# Designing a minibinder against an ArnR1-like winged helix-turn-helix protein

The target is an ArnR1-like winged helix-turn-helix domain-containing protein from the TACK group.

Target sequence: MWWRLLKFKRSYYEIIYDILRFCVKPRRISGIAQHCNLNTVNAKKYLEELTRKGLIKKIDDSYITSEKGFEYLKAFEEFYRLLFA

Starting binder sequence: DLIIKRLLEALVAILFLYDKDGDGLDPKEIKKRQKEIKKRMKESGTSKKAIKALKKLRKAVKNGDEEKAMEAFNEARDMILKEIEEIEEEEEQ

A model of the two together, with the target as the first chain:
Amino acid sequence: MWWRLLKFKRSYYEIIYDILRFCVKPRRISGIAQHCNLNTVNAKKYLEELTRKGLIKKIDDSYITSEKGFEYLKAFEEFYRLLFA
Amino acid sequence: DLIIKRLLEALVAILFLYDKDGDGLDPKEIKKRQKEIKKRMKESGTSKKAIKALKKLRKAVKNGDEEKAMEAFNEARDMILKEIEEIEEEEEQ
């Protein structure tokens, strides 16, 4: 499933998914940037937005996906499943 | 059919969860909002247009056509965001 969509440029919502999925365990910005193929400046912008949206929580220097963020993950996984069904 | 209707519901959830500012919504609020948006789109006739766009999206993705996939996704997204905005405006009065 993922390999077909990786031929497309990631949509904004896919980048959000990647960040939230990685942050189900606490992660620091450098690890998030590396895992999600973002430069640190863009990763910081996404994380500030996701924090404001309540999709991710910042605790000290770590980010962890919130309950709202888990609902986003569920909805996005269902969307992808149905897209290829 | 059922697959496309569920695809619409999933997209509604994604867009609502991302569009709403502030800390966490519980799942009950998400379900309530999904039902309300779905009802409004049926009443306005937008549901048929969104379903048509989602069918185009599935076809474009299967064909590997990035441009058509982006166009179809944006079409469906814009219709749903419009309904979300209208509901929020009515609630603020």

The complexes described here are computed models, and every binding outcome is a prediction drawn from them rather than a measurement.

## Helix 1 and the loop beyond it

The first mutant combines L7Y and K20Y. Binder Leu7, on helix 1, lies against target Phe79, Leu82 and Leu83, while the backbone of binder Lys20, in the following loop, hydrogen-bonds to target Lys68. Predicted affinity decreases sharply, so the starting design remains the running best. Tyr7 keeps the same neighbors, but Tyr20 loses the backbone bond, and binder Arg58 loses its bond to the backbone of target Leu83. Crowding at position 7 or a disturbed loop could be responsible.

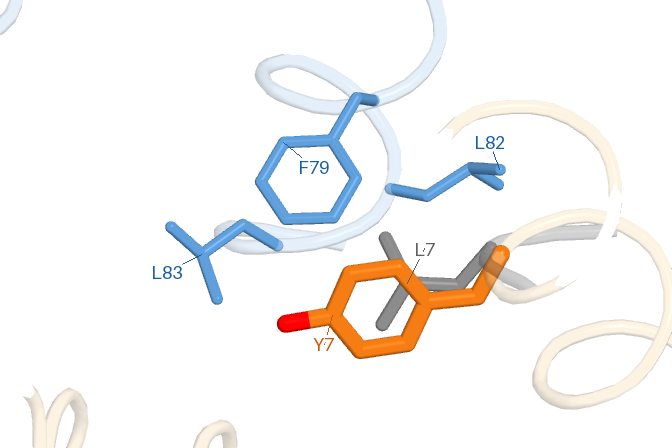
L7Y beside target Phe79, Leu82 and Leu83, with the old side chain in gray, the new one in orange and target residues in blue. Each close-up shows one of several predicted models, with close polar atoms joined by dashes; some don't hold up in repeat predictions, and the text doesn't count them.

Next come L11P and K20T, replacing a helix 1 leucine that touches target Phe79 and the same loop lysine. This mutant comes out far behind in the prediction. Pro11 still meets Phe79, and Thr20 keeps the backbone bond to target Lys68 while adding one from its side chain. However, binder Leu7, Arg58 and Val61 each lose an interaction with target Leu83. Proline may distort the helix, though the pair does not isolate its effect.

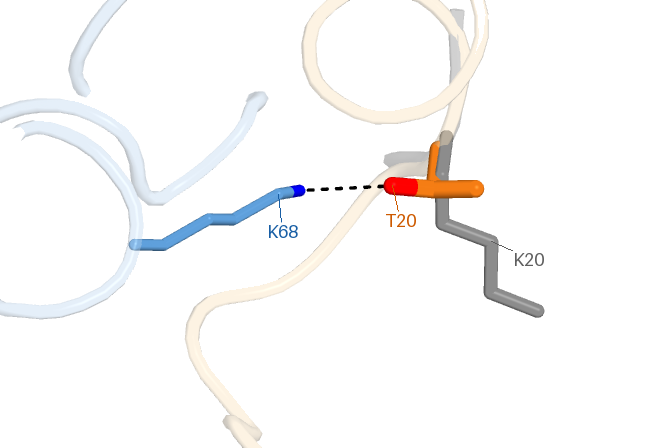
K20T with target Lys68.

A10I enlarges a helix 1 alanine that sits against target Glu78 and Phe79. Predicted affinity decreases. Ile10 also reaches target Ala75, but farther along the helix binder Tyr18 loses its backbone hydrogen bond to target Lys53. A branched side chain may shift a helix that alanine allows to lie close.

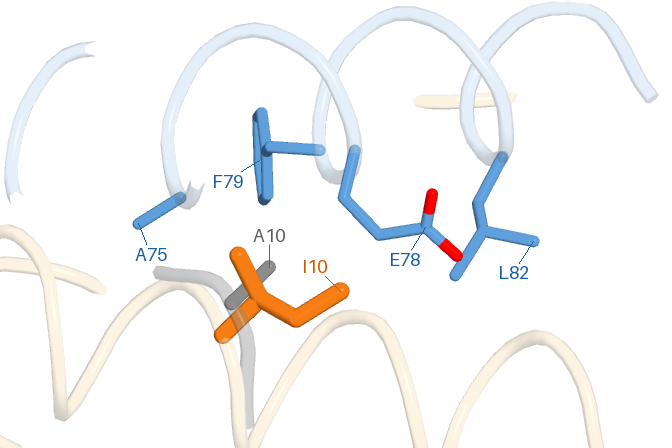
A10I among target Ala75, Glu78, Phe79 and Leu82.

Y18K is paired with R77M. Binder Tyr18 hydrogen-bonds to target Tyr12 and Glu49 and nestles among Tyr12, Tyr13, Ile16, Lys53 and Leu55; binder Arg77, on helix 4, rests on target Tyr13. The pair comes out behind in the prediction. Lys18 forms a salt bridge with Glu49 and meets target Tyr72, but gives up Lys53 and Leu55, while Met77 still touches Tyr13. Placing a charge among aromatic rings may cost more than the bridge repays, although R77M could also contribute.

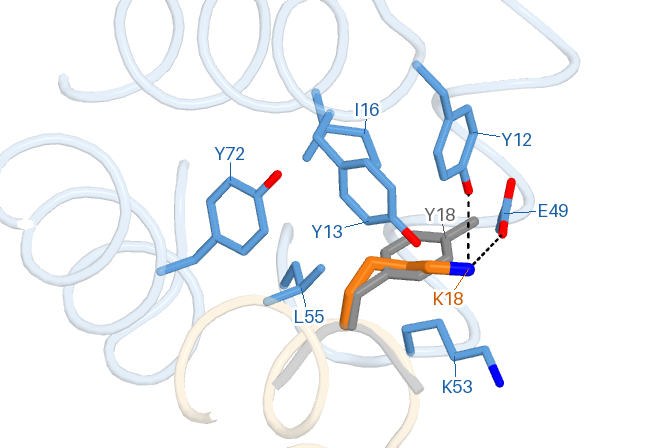
Y18K with target Tyr12, Tyr13, Ile16, Glu49, Lys53, Leu55 and Tyr72.

L15F changes a helix 1 leucine touching target Tyr13, and L25E changes a loop leucine that only grazes target Lys68. Together they bring a large decrease in predicted affinity. Phe15 stays on Tyr13 and Glu25 finds no lasting partner, while hydrogen bonds from binder Tyr18 to target Glu49 and from the backbone of binder Asp19 to target Lys53 disappear. Either added bulk or a new charge might unsettle the end of the helix.

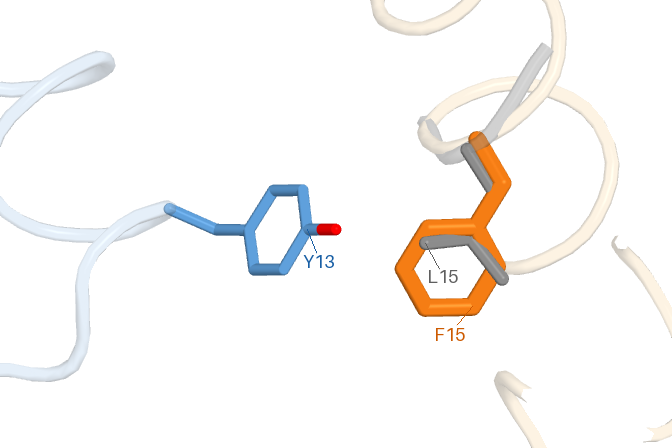
L15F next to target Tyr13.

## Around target Phe8

L25Q revisits that peripheral leucine, now with E66Q on helix 4, where binder Glu66 leans on target Phe8 and hydrogen-bonds to the backbone of target Lys9. The prediction puts this mutant behind the starting design. Both glutamines make only glancing contacts, and binder Arg58 loses its bond to target Leu83. Weaker contact near Phe8 is a plausible cause, but Leu25 may also help support the binder's own loop.

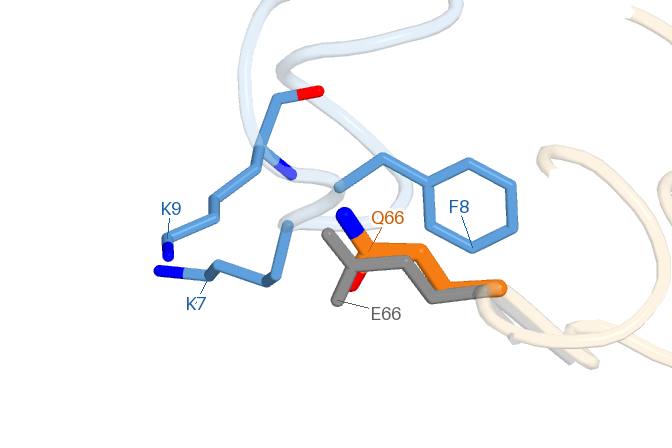
E66Q alongside target Lys7, Phe8 and Lys9.

D65M alters a binder loop aspartate that just brushes target Phe8. Predicted affinity is essentially unchanged, and the starting design is retained. Met65 is equally peripheral, which probably explains the indifference, although binder Lys62 gains a hydrogen bond to the backbone of target Ala85.

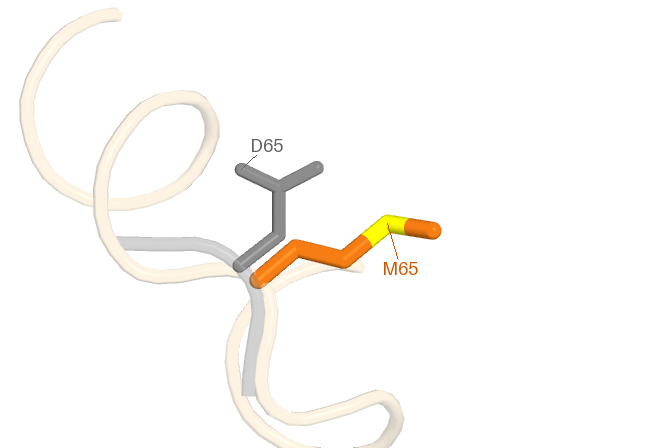
D65M, with no target residue near enough to be drawn.

## Along the target's C-terminal helix

L7M is combined with I30R. Binder Leu7 occupies the patch formed by target Phe79, Leu82 and Leu83, and binder Ile30, on helix 2, touches target Glu71. Predicted affinity increases, making this the running best, and both mutations are carried forward. Met7 keeps the hydrophobic contacts, while Arg30 lies along target Lys68 and forms a salt bridge with Glu71. Binder Ile3, Pro27 and Leu54 also gain contacts with target Leu82, Glu67 and Phe79, respectively. A flexible methionine and a complementary charge could both improve the fit, but their shares cannot be separated here.

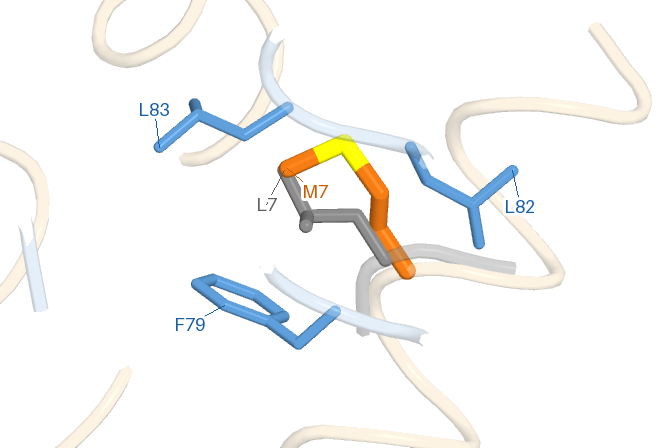
L7M against target Phe79, Leu82 and Leu83.

G22S adds a side chain to a binder loop glycine whose backbone hydrogen-bonds to that of target Arg52. The mutant comes out about level in the prediction and is not kept. Ser22 bonds to target Lys68 instead, binder Lys20 loses its own bond to that lysine, and binder Tyr18 parts from target Glu49 and Tyr72. The gains and losses may roughly cancel.

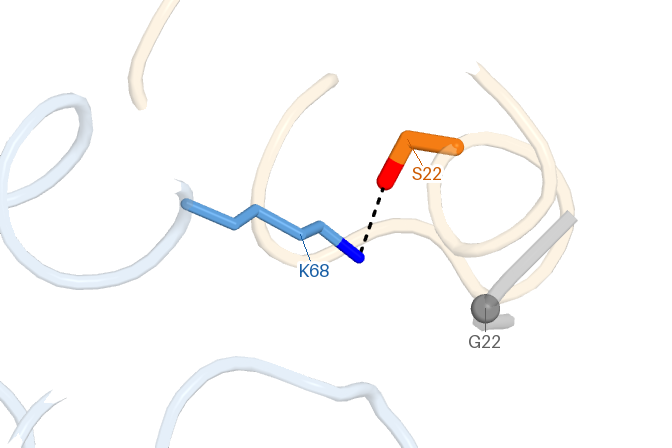
G22S near target Lys68, with the old binder superimposed on the new pose.

M70F replaces a helix 4 methionine that has no persistent contact with the target. Predicted affinity holds steady, and the running best stands. Phe70 likewise stays unengaged, while binder Glu66 shifts from target Phe8 to Lys7. The ring apparently has little to offer from this position.

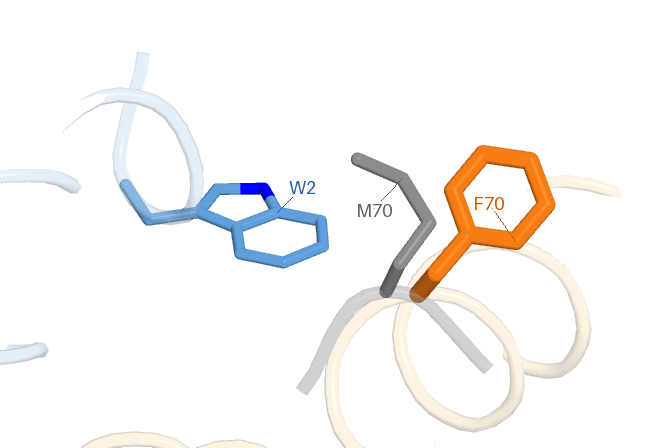
M70F in the vicinity of target Trp2.

R30K preserves the positive charge of binder Arg30, which touches target Lys68 and pairs with Glu71. Predicted affinity decreases steeply. Lys30 retains the salt bridge but no longer lies along Lys68. The binder loop's contacts also rearrange: Lys20 loses its backbone bond to Lys68, and Asp21 moves there from target Lys53. Charge alone seems insufficient, and arginine's length and flat guanidinium group may matter too.

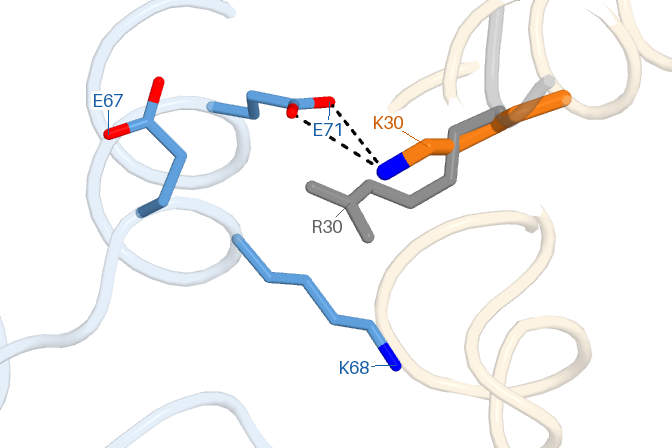
R30K with target Glu67, Lys68 and Glu71.

R30M offers the same two target residues a long, neutral side chain in place of the arginine. It comes out behind the running best in the prediction, though by less than lysine. Met30 keeps the Lys68 contact but cannot form the Glu71 salt bridge. Taken together, these single mutations suggest that arginine is favored because it supplies both interactions.

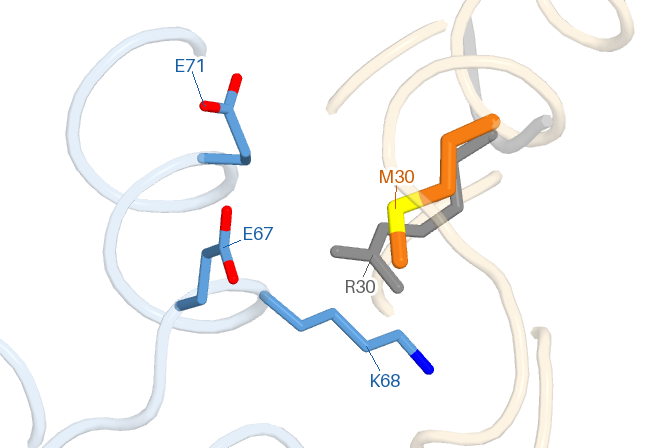
R30M facing target Glu67, Lys68 and Glu71.

## Helices 3 and 4 and their surroundings

L57A trims a helix 3 leucine that, in the running best, touches target Trp2, Phe79 and Leu83. There is little change in predicted affinity, and leucine stays. Ala57 has no steady partner on the target, so the lost contacts do not account for the result; they may simply contribute little.

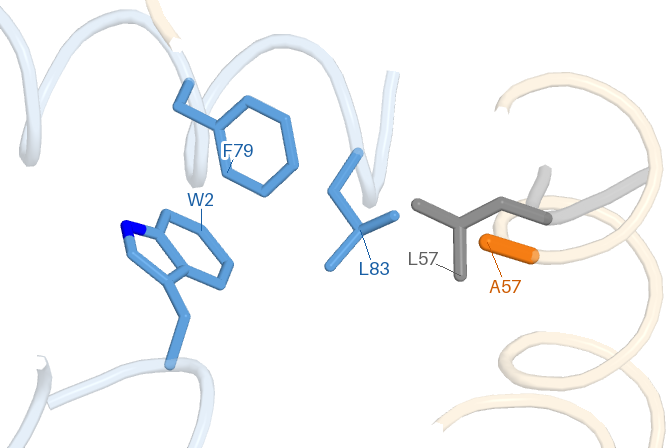
L57A with target Trp2, Phe79 and Leu83.

R77W puts a large aromatic group where binder Arg77 rests on target Tyr13. Predicted affinity decreases. Trp77 both touches and hydrogen-bonds to Tyr13, but binder Leu15 and Tyr18 lose contact with that ring, and Tyr18 also leaves target Leu55. The tryptophan seems to gain its place at the expense of helix 1.

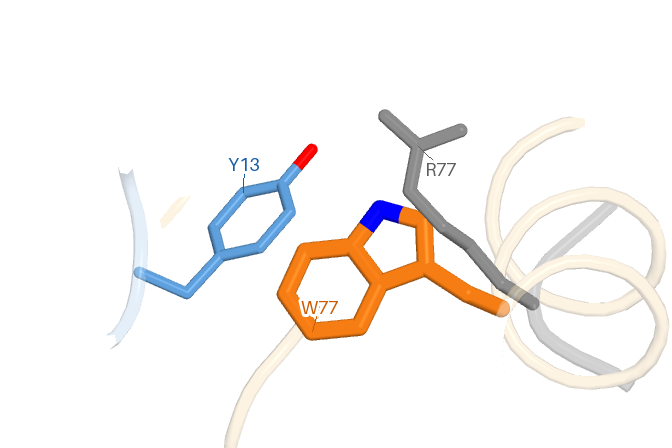
R77W beside target Tyr13.

V61M lengthens a helix 3 valine that contacts target Leu83 and Phe84. The prediction is close to a tie, so the mutation is left out. Met61 meets the same two residues, suggesting that valine already covers this surface adequately.

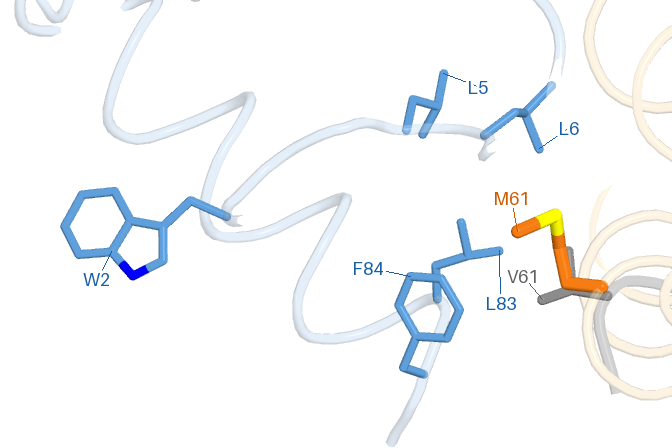
V61M amid target Trp2, Leu5, Leu6, Leu83 and Phe84.

L2K and I87L alter binder helices 1 and 4 at positions with no lasting target contact. Predicted affinity stays about the same, and neither is adopted. The replacements do not engage the target either, as might be expected outside the interface.

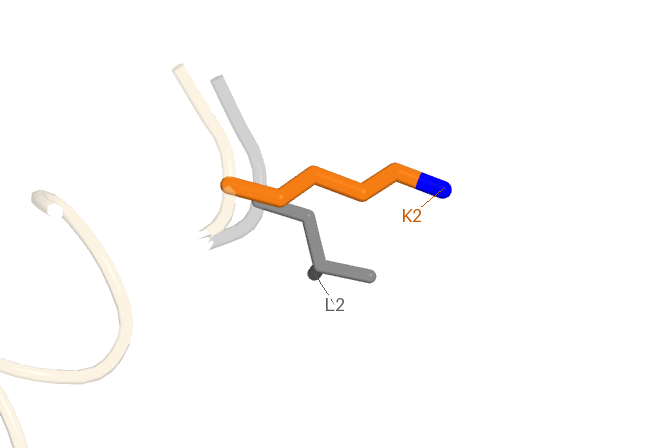
L2K, with no target residue close enough to show.

K20T returns, this time with V61I. Binder Lys20 bonds through its backbone to target Lys68, and binder Val61 sits on target Leu83 and Phe84. The mutant runs roughly even in the prediction and is set aside. Thr20 adds a side-chain bond to Lys68, and Ile61 extends to target Leu6 and Phe8, without evident benefit. Since threonine is tolerated here, proline is the likelier cause of the earlier loss with L11P and K20T, although the backgrounds differ.

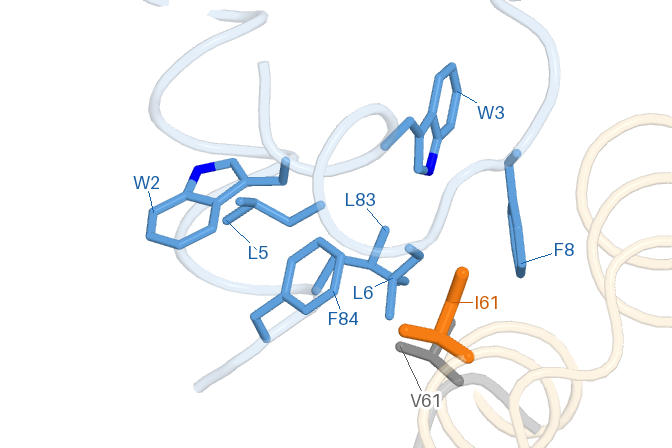
V61I with target residues including Leu6, Phe8, Leu83 and Phe84.

## Around target Lys53

D21P removes a binder loop aspartate that forms a salt bridge with target Lys53, and R30Y replaces the arginine spanning target Lys68 and Glu71. The pair comes out far behind in the prediction. Pro21 only skims the target, Tyr30 touches Glu71 without a complementary charge, and binder Leu57 loses target Phe79. Given the other substitutions at position 30, losing arginine probably explains some of the drop, and proline may also constrain the loop unfavorably.

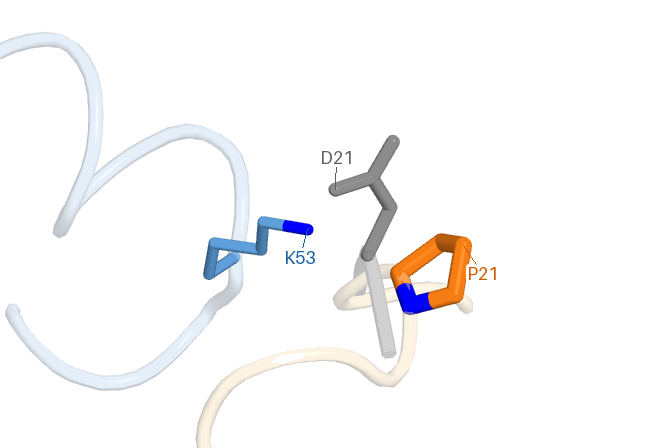
D21P next to target Lys53.

Y18L acts near the end of helix 1. In the running best, binder Tyr18 hydrogen-bonds to target Tyr12 and Glu49 and contacts Tyr12, Tyr13, Ile16, Lys53, Leu55 and Tyr72. This mutant comes out ahead in the prediction and becomes the running best. Leu18 retains only Tyr13, Tyr72 and a backbone bond to Lys53. Binder Ile14 now reaches target Tyr13, while binder Asp21 loses its salt bridge. The contacts alone do not explain the gain, but a smaller, nonpolar side chain may let the helix settle without burying a hydroxyl group or, as with lysine, a charge.

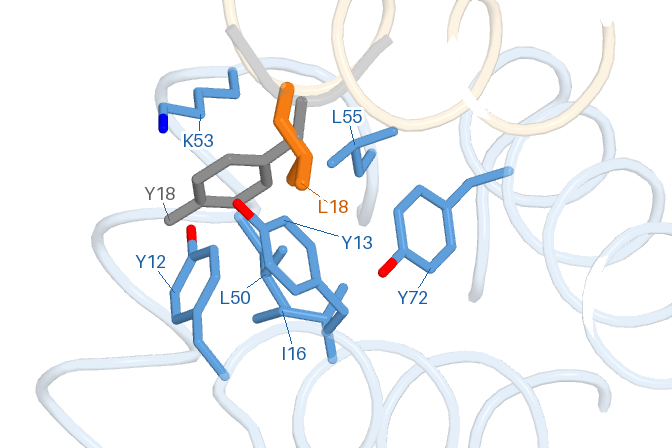
Y18L among target Tyr12, Tyr13, Ile16, Leu50, Lys53, Leu55 and Tyr72.

## The whole interface

The best design overall carries L7M, Y18L and I30R. Its predicted affinity is higher than that of the starting design, and its interface is modeled with confidence.

Final binder sequence: DLIIKRMLEALVAILFLLDKDGDGLDPKERKKRQKEIKKRMKESGTSKKAIKALKKLRKAVKNGDEEKAMEAFNEARDMILKEIEEIEEEEEQ

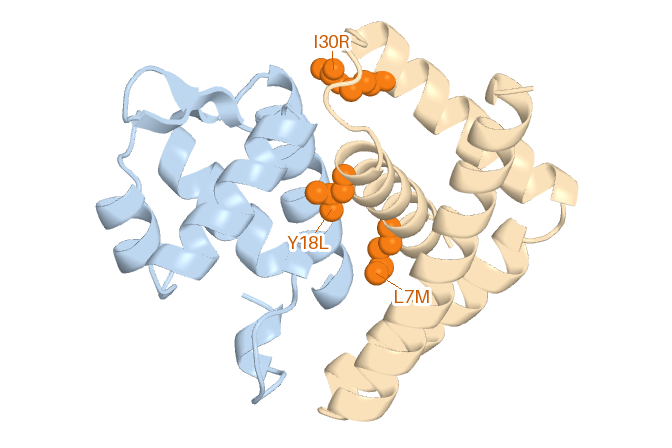
The final complex, with the target in pale blue, the binder in pale orange and side chains that differ from the start as orange spheres.

The predictions favor a binder that presents a hydrophobic face of helix 1 to the target. Binder Met7, Ala10 and Leu11 gather around target Phe79, with Met7 also covering Leu82 and Leu83, while binder Ile14, Leu15, Leu17 and Leu18 continue the face across target Tyr13 and Tyr72. Position 10 does better with alanine than isoleucine, and position 18 with leucine than tyrosine. On helix 2, position 30 favors arginine, which can lie along target Lys68 while pairing with Glu71. Backbone hydrogen bonds from binder Lys20 and Gly22 attach the loop, and binder Arg58 bonds to the target's C-terminal backbone. Positions 57 and 61 tolerate the nonpolar replacements tried.

The predictions argue against replacing binder Arg30, even with lysine, and against crowding target Tyr13 with tryptophan at position 77. With less certainty, because these mutations come in pairs, they also disfavor proline at binder position 11 or 21, aromatic rings at 7 or 15, lysine at 18, and polar replacements for Leu25. On this target, they favor side chains that fit alongside their neighbors over those that merely add contacts.